# A nanobody interface with a bacterial cupin domain-containing protein

Target, a cupin domain-containing protein from bacteria: MKILAEAAQETPVVTPEGAERRVLSYGPGLMLVEFTFKPGIVAPMHSHPHEQVGYIVSGALELTMDGHGTTRLGAGGSYYVPPGTMHGVTILEPTVLVDAFTPVRDDFLG

Starting nanobody, numbered sequentially along the chain: QVQLQESGGGLVQPGGSLRLSCAASGFTFSDYQMYWVRQAPEKGLEWVSTINWDGKKKYYKESVKGRFTVSRDNAKNTLYLQMNSLKPEDAAQYYCATYDGGGPFGGPAYRGQGTQVTVSS

This is the structural model for those sequences.
């Protein structure tokens, strides 16, 4: 687990899509992650068993989610992704967001 | 080790059809969401379609919706893309892909060598 974290001190993982991922604080059942995106990055429709809430620190994106259509969100926007729900994102502007996951995303710690 | 092998590309005229295949090995195919992505010369990778592990949910980039159909045969470890009404903007190298973990932005991404689709009048 990691009780305290500062994003500026974390070495990002650059994903194949070109996003920067920084695992921040986490415990046995909850994880906070920061993502930084250039415009035009796309998360294709996908799902995972983890519950997810997110908050957009800056920028803008379009979120598409099964049962809820496509919504544009800017800074201050928040979203909840239920477990197993197909969702996808298109990044419209340079964007920073944080996501919380439960349970812990073990695939981000490996 | 994960192996993905695309086939079925070729040269077609506008309005033509192609069916792409992707043979998968080295992992339990039926546990993975599968993706088609494409890349035109000097452009980045572009998402085309997603299919979930049992094939019941299918998603498409807006510009291909209604023309392309993704499918999978989990008994044969094979992913397919039926491409109809092809347009010049569909010309690209096509790849099948998957992710280790929770999908995009998660764990390692895997893709094959690709298959070329060329659309010319």
């Amino acid at each position: 687990m990691k009780i305290l974290a500062e994003a500026a001190q974390e070495t990002p993982v650059v994903t194949p899509e070109g996003a920067e991922r920084r695992v921040l604080s986490y415990g046995p059942g909850l994880m906070l992650v920061e993502f930084t995106f250039k415009p035009g990055i796309v998360a294709p429709m996908h799902s995972h068993p983890h519950e997810q809430v997110g908050y957009i620190v800056s920028g803008a994106l379009e979120l598409t989610m099964d049962g809820h259509g496509t919504t544009r969100l800017g800074a201050g926007g928040s979203y909840y992704v239920p477990p197993g729900t197909m969702h996808g994102v298109t990044i419209l502007e340079p964007t920073v967001l944080v996501d919380a996951f439960t349970p812990v995303r073990d695939d981000f710690l490996g | 080790q994960v192996q993905l092998q695309e086939s079925g590309g070729g040269l077609v005229q506008p309005g033509g059809s192609l069916r792409l295949s992707c043979a998968a090995s080295g992992f339990t195919f039926s546990d993975y969401q599968m993706y088609w992505v494409r890349q035109a010369p000097e452009k980045g990778l572009e998402w085309v379609s997603t299919i979930n592990w049992d094939g019941k949910k299918k998603y498409y980039k807006e510009s291909v919706k209604g023309r392309f159909t993704v499918s999978r045969d989990n008994a044969k470890n094979t992913l397919y893309l039926q491409m109809n009404s092809l347009k010049p903007e569909d010309a690209a190298q096509y790849y099948c892909a998957t992710y280790d973990g929770g999908g995009p932005f998660g764990g390692p991404a895997y893709r094959g060598q690709g298959t070329q689709v060329t659309v010319s009048s």

All structures and effects on binding were computed rather than measured.

## Around target residues M45 to H50

The first variant changed the binder's Q to E at position 33 and G to D at position 102, and was predicted to bind more strongly than the start. E33 kept the hydrogen bonds to target S47 and packing on H46, and also reached M86. D102 added packing against target P49 and H50 and a backbone hydrogen bond to R105, despite lying near the like-charged D107. Binder Y99 also gained packing on target E17. Both changes were carried forward, although this variant could not separate their contributions.

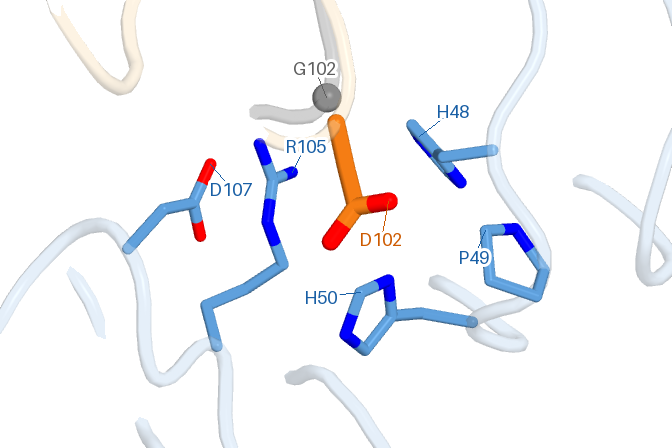
G to D at position 102, with the old side chain gray, the new one orange, and target H48, P49, H50, R105 and D107 blue. Here and below, any dashes link polar atoms that lie close in one sampled model; some don't hold up in repeat predictions, and the text doesn't count them.

Against this running best, T to Y at position 50 with D to N at position 102 was predicted to give a far poorer binder. The variant could not be placed reliably. Binder T50 had packed on target M45 and hydrogen-bonded to its backbone, a close fit that a bulky ring may have disrupted.

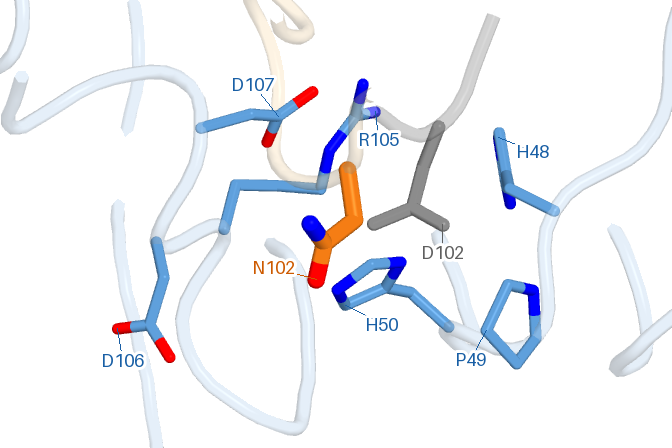
D to N at position 102, overlaid on the earlier pose near target H50, R105 and D107.

If tested, E to Y at position 33 should come out far behind the running best. No dependable binding geometry emerged. Tyrosine was plausibly too large to preserve the hydrogen bonds to target S47 that both glutamine and glutamate had made.

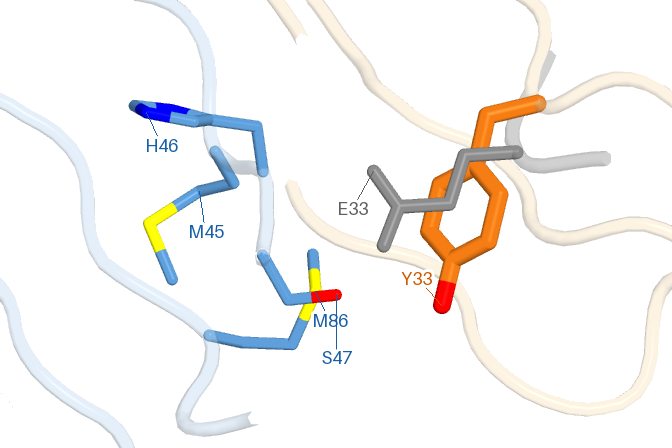
E to Y at position 33, beside target M45, H46, S47 and M86.

## The binder's CDR3 loop

The variant with Y to K at position 99 and G to E at position 106 was modelled as weaker than the running best, with an uncertain pose. Lysine could in principle pair with target E17, but replaced a tyrosine that both packed on it and hydrogen-bonded to it. Binder G106 had grazed target R21, R105, D107 and F108, perhaps leaving little room for glutamate.

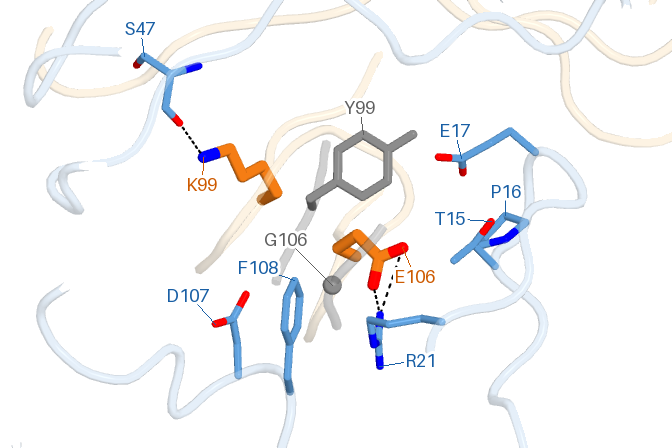
Y to K at position 99 and G to E at position 106, near target E17, R21, D107 and F108.

P to V at position 104 was predicted to leave a poorer binder. Valine retained proline's packing on target E17, P44 and H46 and added A43, but binder D102 lost its backbone hydrogen bond to target D107. Proline's rigid ring may have mattered more for loop shape than the added packing did for the interface.

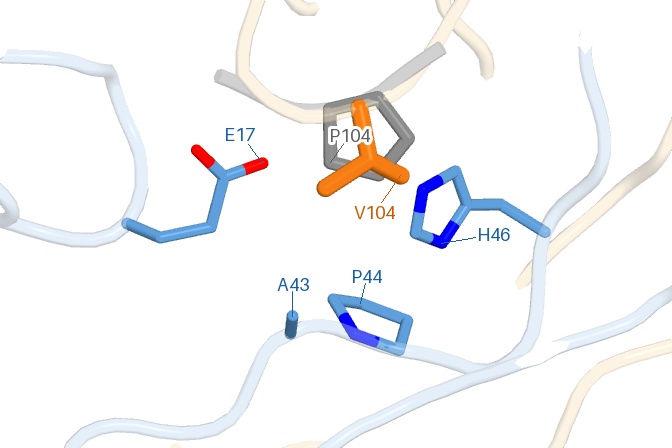
P to V at position 104, among target E17, A43, P44 and H46.

## Contacts around target D66 and E17

T to V at position 50 with Y to W at position 59 was expected to fall far behind the running best, and gave no trustworthy pose. Each change removed a hydrogen-bonding hydroxyl: binder T50 had bonded to the backbone of target M45, and binder Y59 to target D66. Either loss, or tryptophan's bulk, could have been responsible.

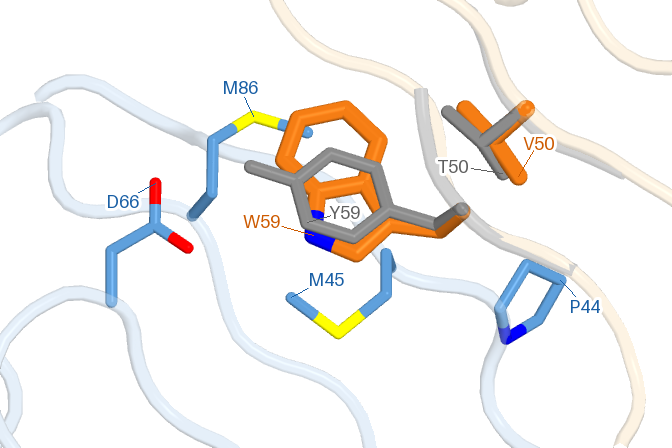
T to V at position 50 and Y to W at position 59, overlaid on the earlier pose near target M45, D66 and M86.

Pairing Y to K at position 99 with D to Y at position 102 gave weaker computed binding and an unsettled pose. The tyrosine facing target E17 was again removed, while a large ring replaced the aspartate beside target P49 and H50. Both K99 variants fared worse, but neither isolated that change.

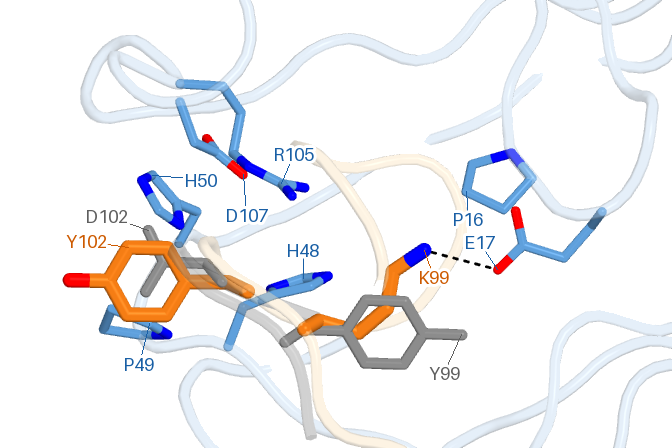
Y to K at position 99 and D to Y at position 102, near target E17, P49, H50 and D107.

Y to M at position 59 was predicted to make a much poorer binder, whose placement was unreliable. Tyrosine had packed against target M45, D66 and M86 while hydrogen-bonding to D66. Methionine offers neither ring nor hydroxyl, suggesting that hydrophobicity alone was insufficient.

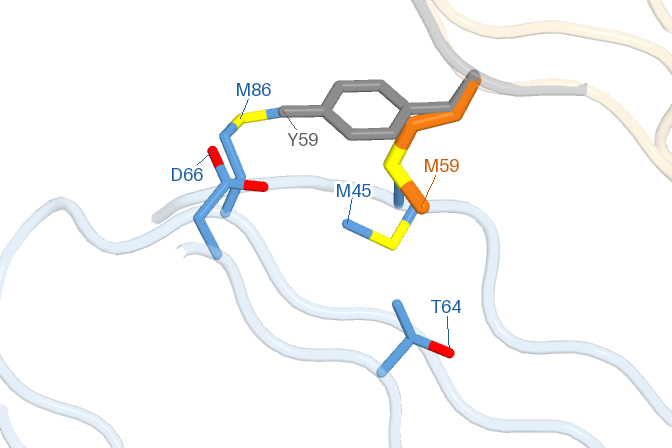
Y to M at position 59, overlaid on the earlier pose near target M45, T64, D66 and M86.

In a test, K to I at position 57 should trail the running best by a wide margin. No convincing complex was obtained. Isoleucine cannot form the salt bridge that lysine had made with target D66, so that charge pair was probably important.

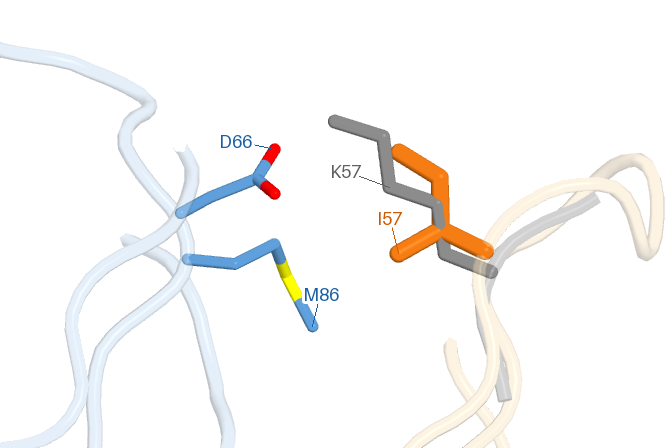
K to I at position 57, beside target D66 and M86.

## The interface rim and target S47

Versus the running best, the variant with A to L at position 109 was the stronger binder in the prediction. Alanine had only brushed target P16, whereas the longer leucine packed against it, a suitable match for proline's nonpolar ring. Binder E33 also gained packing on target S47. L109 was carried forward.

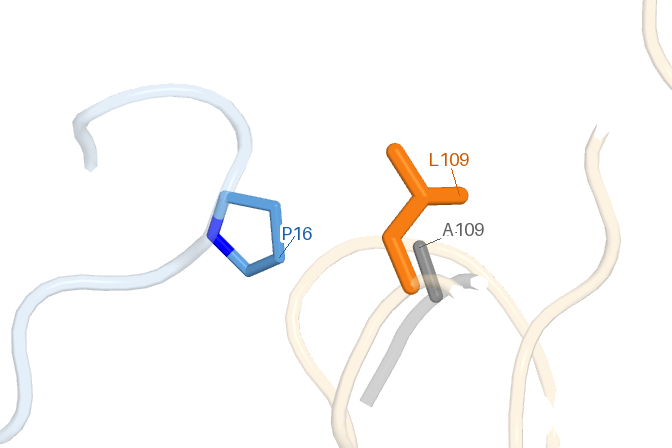
A to L at position 109, beside target P16.

K to S at position 56 was predicted to leave binding about unchanged. Neither residue made a lasting target contact, which probably explained why this lysine was dispensable while its neighbour K57 was not. The running best kept K56.

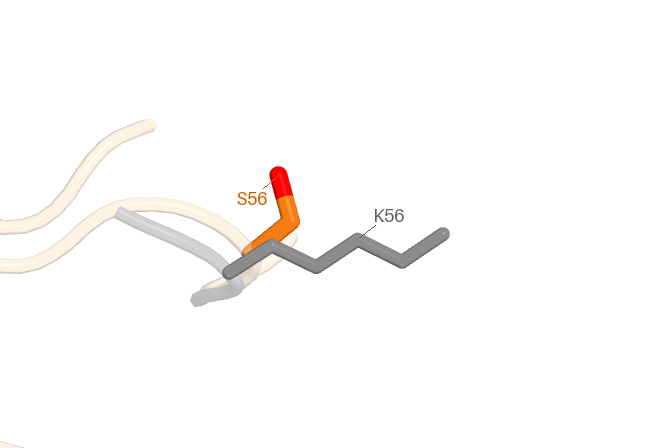
K to S at position 56, with no target residue close enough to draw.

If tested, W to Q at position 53 should come out far ahead of the running best. Neither side chain touched the target consistently, so direct contacts did not explain the gain. Elsewhere, the backbone hydrogen bond to target R105 passed from binder D102 to G103, and D102 gained packing on target H48. Binder P104 and F105 lost packing on target P44 and T15, respectively. This variant became the running best.

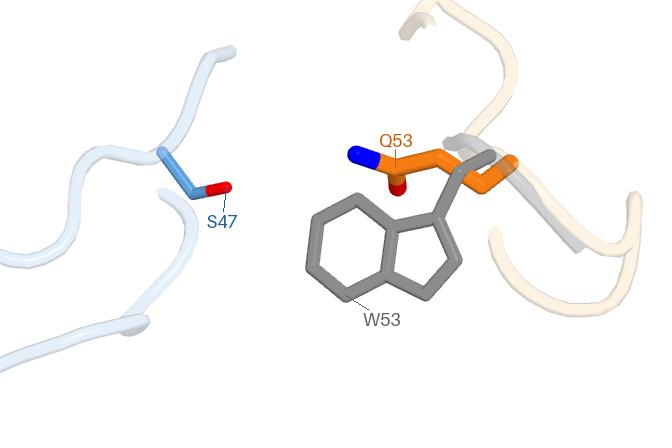
W to Q at position 53, near target S47.

The variant reverting E to Q at position 33 was modelled as an about equally good binder. Glutamine kept the hydrogen bonds to target S47 but lost packing on H46, S47 and M86, while binder P104 regained target P44. Hydrogen bonding thus seemed to matter more than charge here, hinting that D102 had supplied the first variant's gain. E33 was retained.

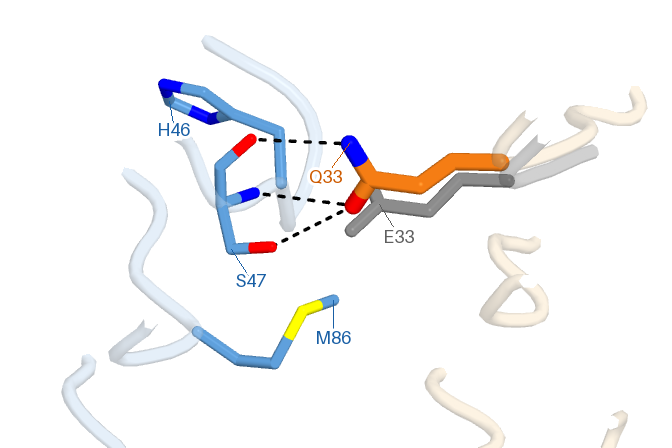
E to Q at position 33, beside target H46, S47 and M86.

## The tip of the binder's CDR3

Y to K at position 59 with F to R at position 105 was predicted to leave a far poorer binder, with no well-defined pose. Phenylalanine had rested against target A19, F35, F37 and A43, a nonpolar patch presumably ill-suited to arginine. However, losing binder Y59 had already proved costly alone, so the arginine's share was unknown.

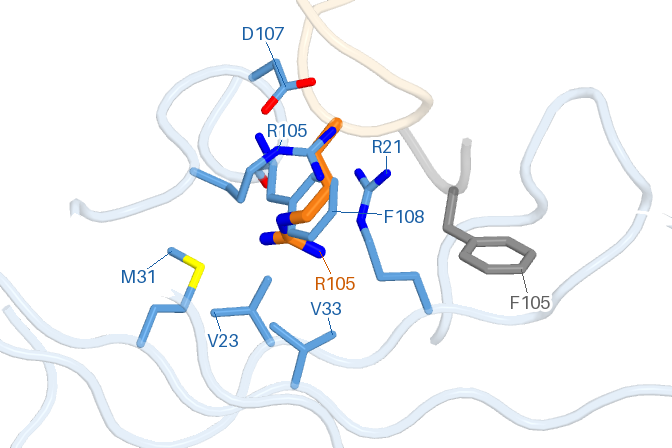
F to R at position 105, overlaid on the earlier pose near target R21, V23, M31, V33 and F108.

G to F at position 103 with G to K at position 107 was expected to finish far behind the running best. F103 packed on target P44 and H46, trading the backbone hydrogen bond to R105 for one to H46. K107 lay against target D107, whereas glycine had skimmed target P16. Despite some gains elsewhere, binder Y99 lost packing on target E17, and binder D102 lost its packing on target H48 and backbone bond to D107. The larger residues may have distorted the loop.

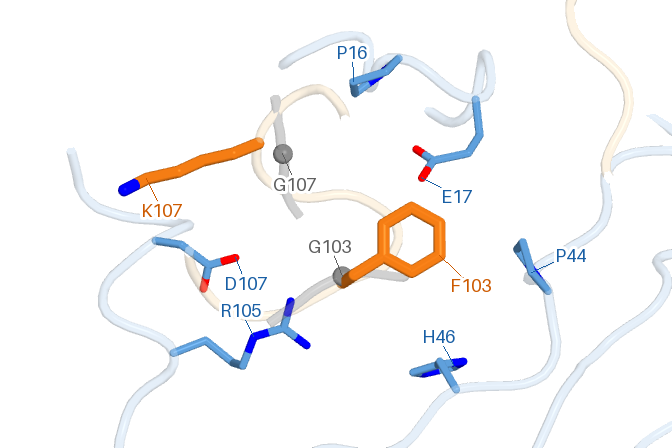
G to F at position 103 and G to K at position 107, near target P16, P44, H46, R105 and D107.

Versus the running best, the variant with G to L at position 106 was computed to bind much more weakly. Leucine packed on target F108, replacing glycine's scattered light contacts. Binder D102 gained a hydrogen bond to target H50 and a salt bridge to R105, but binder G103 lost its backbone bond to target R105. As in the glutamate variant, the loop may have needed glycine's small size or backbone freedom.

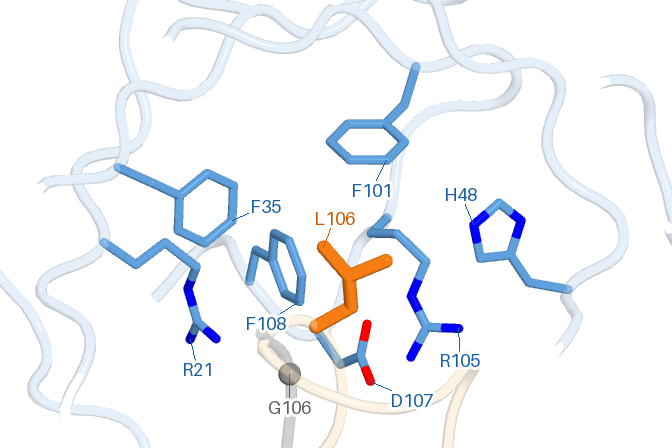
G to L at position 106, among target R21, F35, R105, D107 and F108.

## The interface as a whole

The best design carried E33, Q53, D102 and L109. Its interface was modelled with confidence, and its predicted binding far exceeded that of the start.

Final nanobody: QVQLQESGGGLVQPGGSLRLSCAASGFTFSDYEMYWVRQAPEKGLEWVSTINQDGKKKYYKESVKGRFTVSRDNAKNTLYLQMNSLKPEDAAQYYCATYDGDGPFGGPLYRGQGTQVTVSS

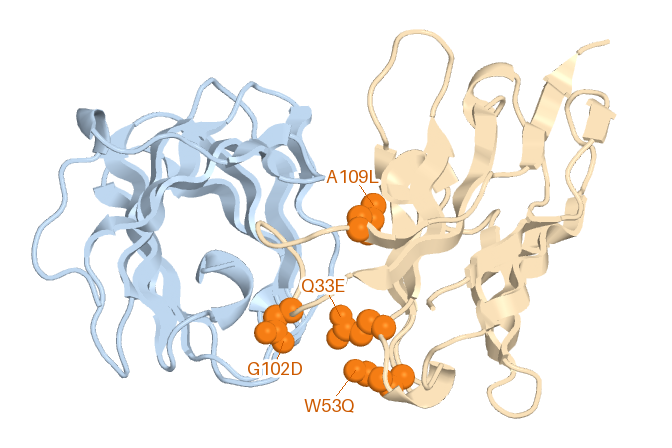
The final complex, with the target pale blue, the binder pale orange and the changed side chains as orange spheres.

The predictions favored glutamate or glutamine at binder position 33 to hydrogen-bond with target S47, and lysine at 57 and tyrosine at 59 to engage target D66. They also favored leucine at 109 against target P16, proline at 104, glycine at 106 and, for unclear reasons, glutamine over tryptophan at 53.

Paired changes gave less certain support for threonine at 50 against target M45, tyrosine at 99 against target E17, aspartate at 102 beside target H50, and phenylalanine at 105 on the nonpolar patch. Binder Y35 and W47 packed around target P44 but were never varied. The predictions argued against removing the partners of target D66, placing a large ring at binder position 33, or replacing the CDR3 glycines at 103, 106 and 107 with bulky residues, even when new contacts appeared.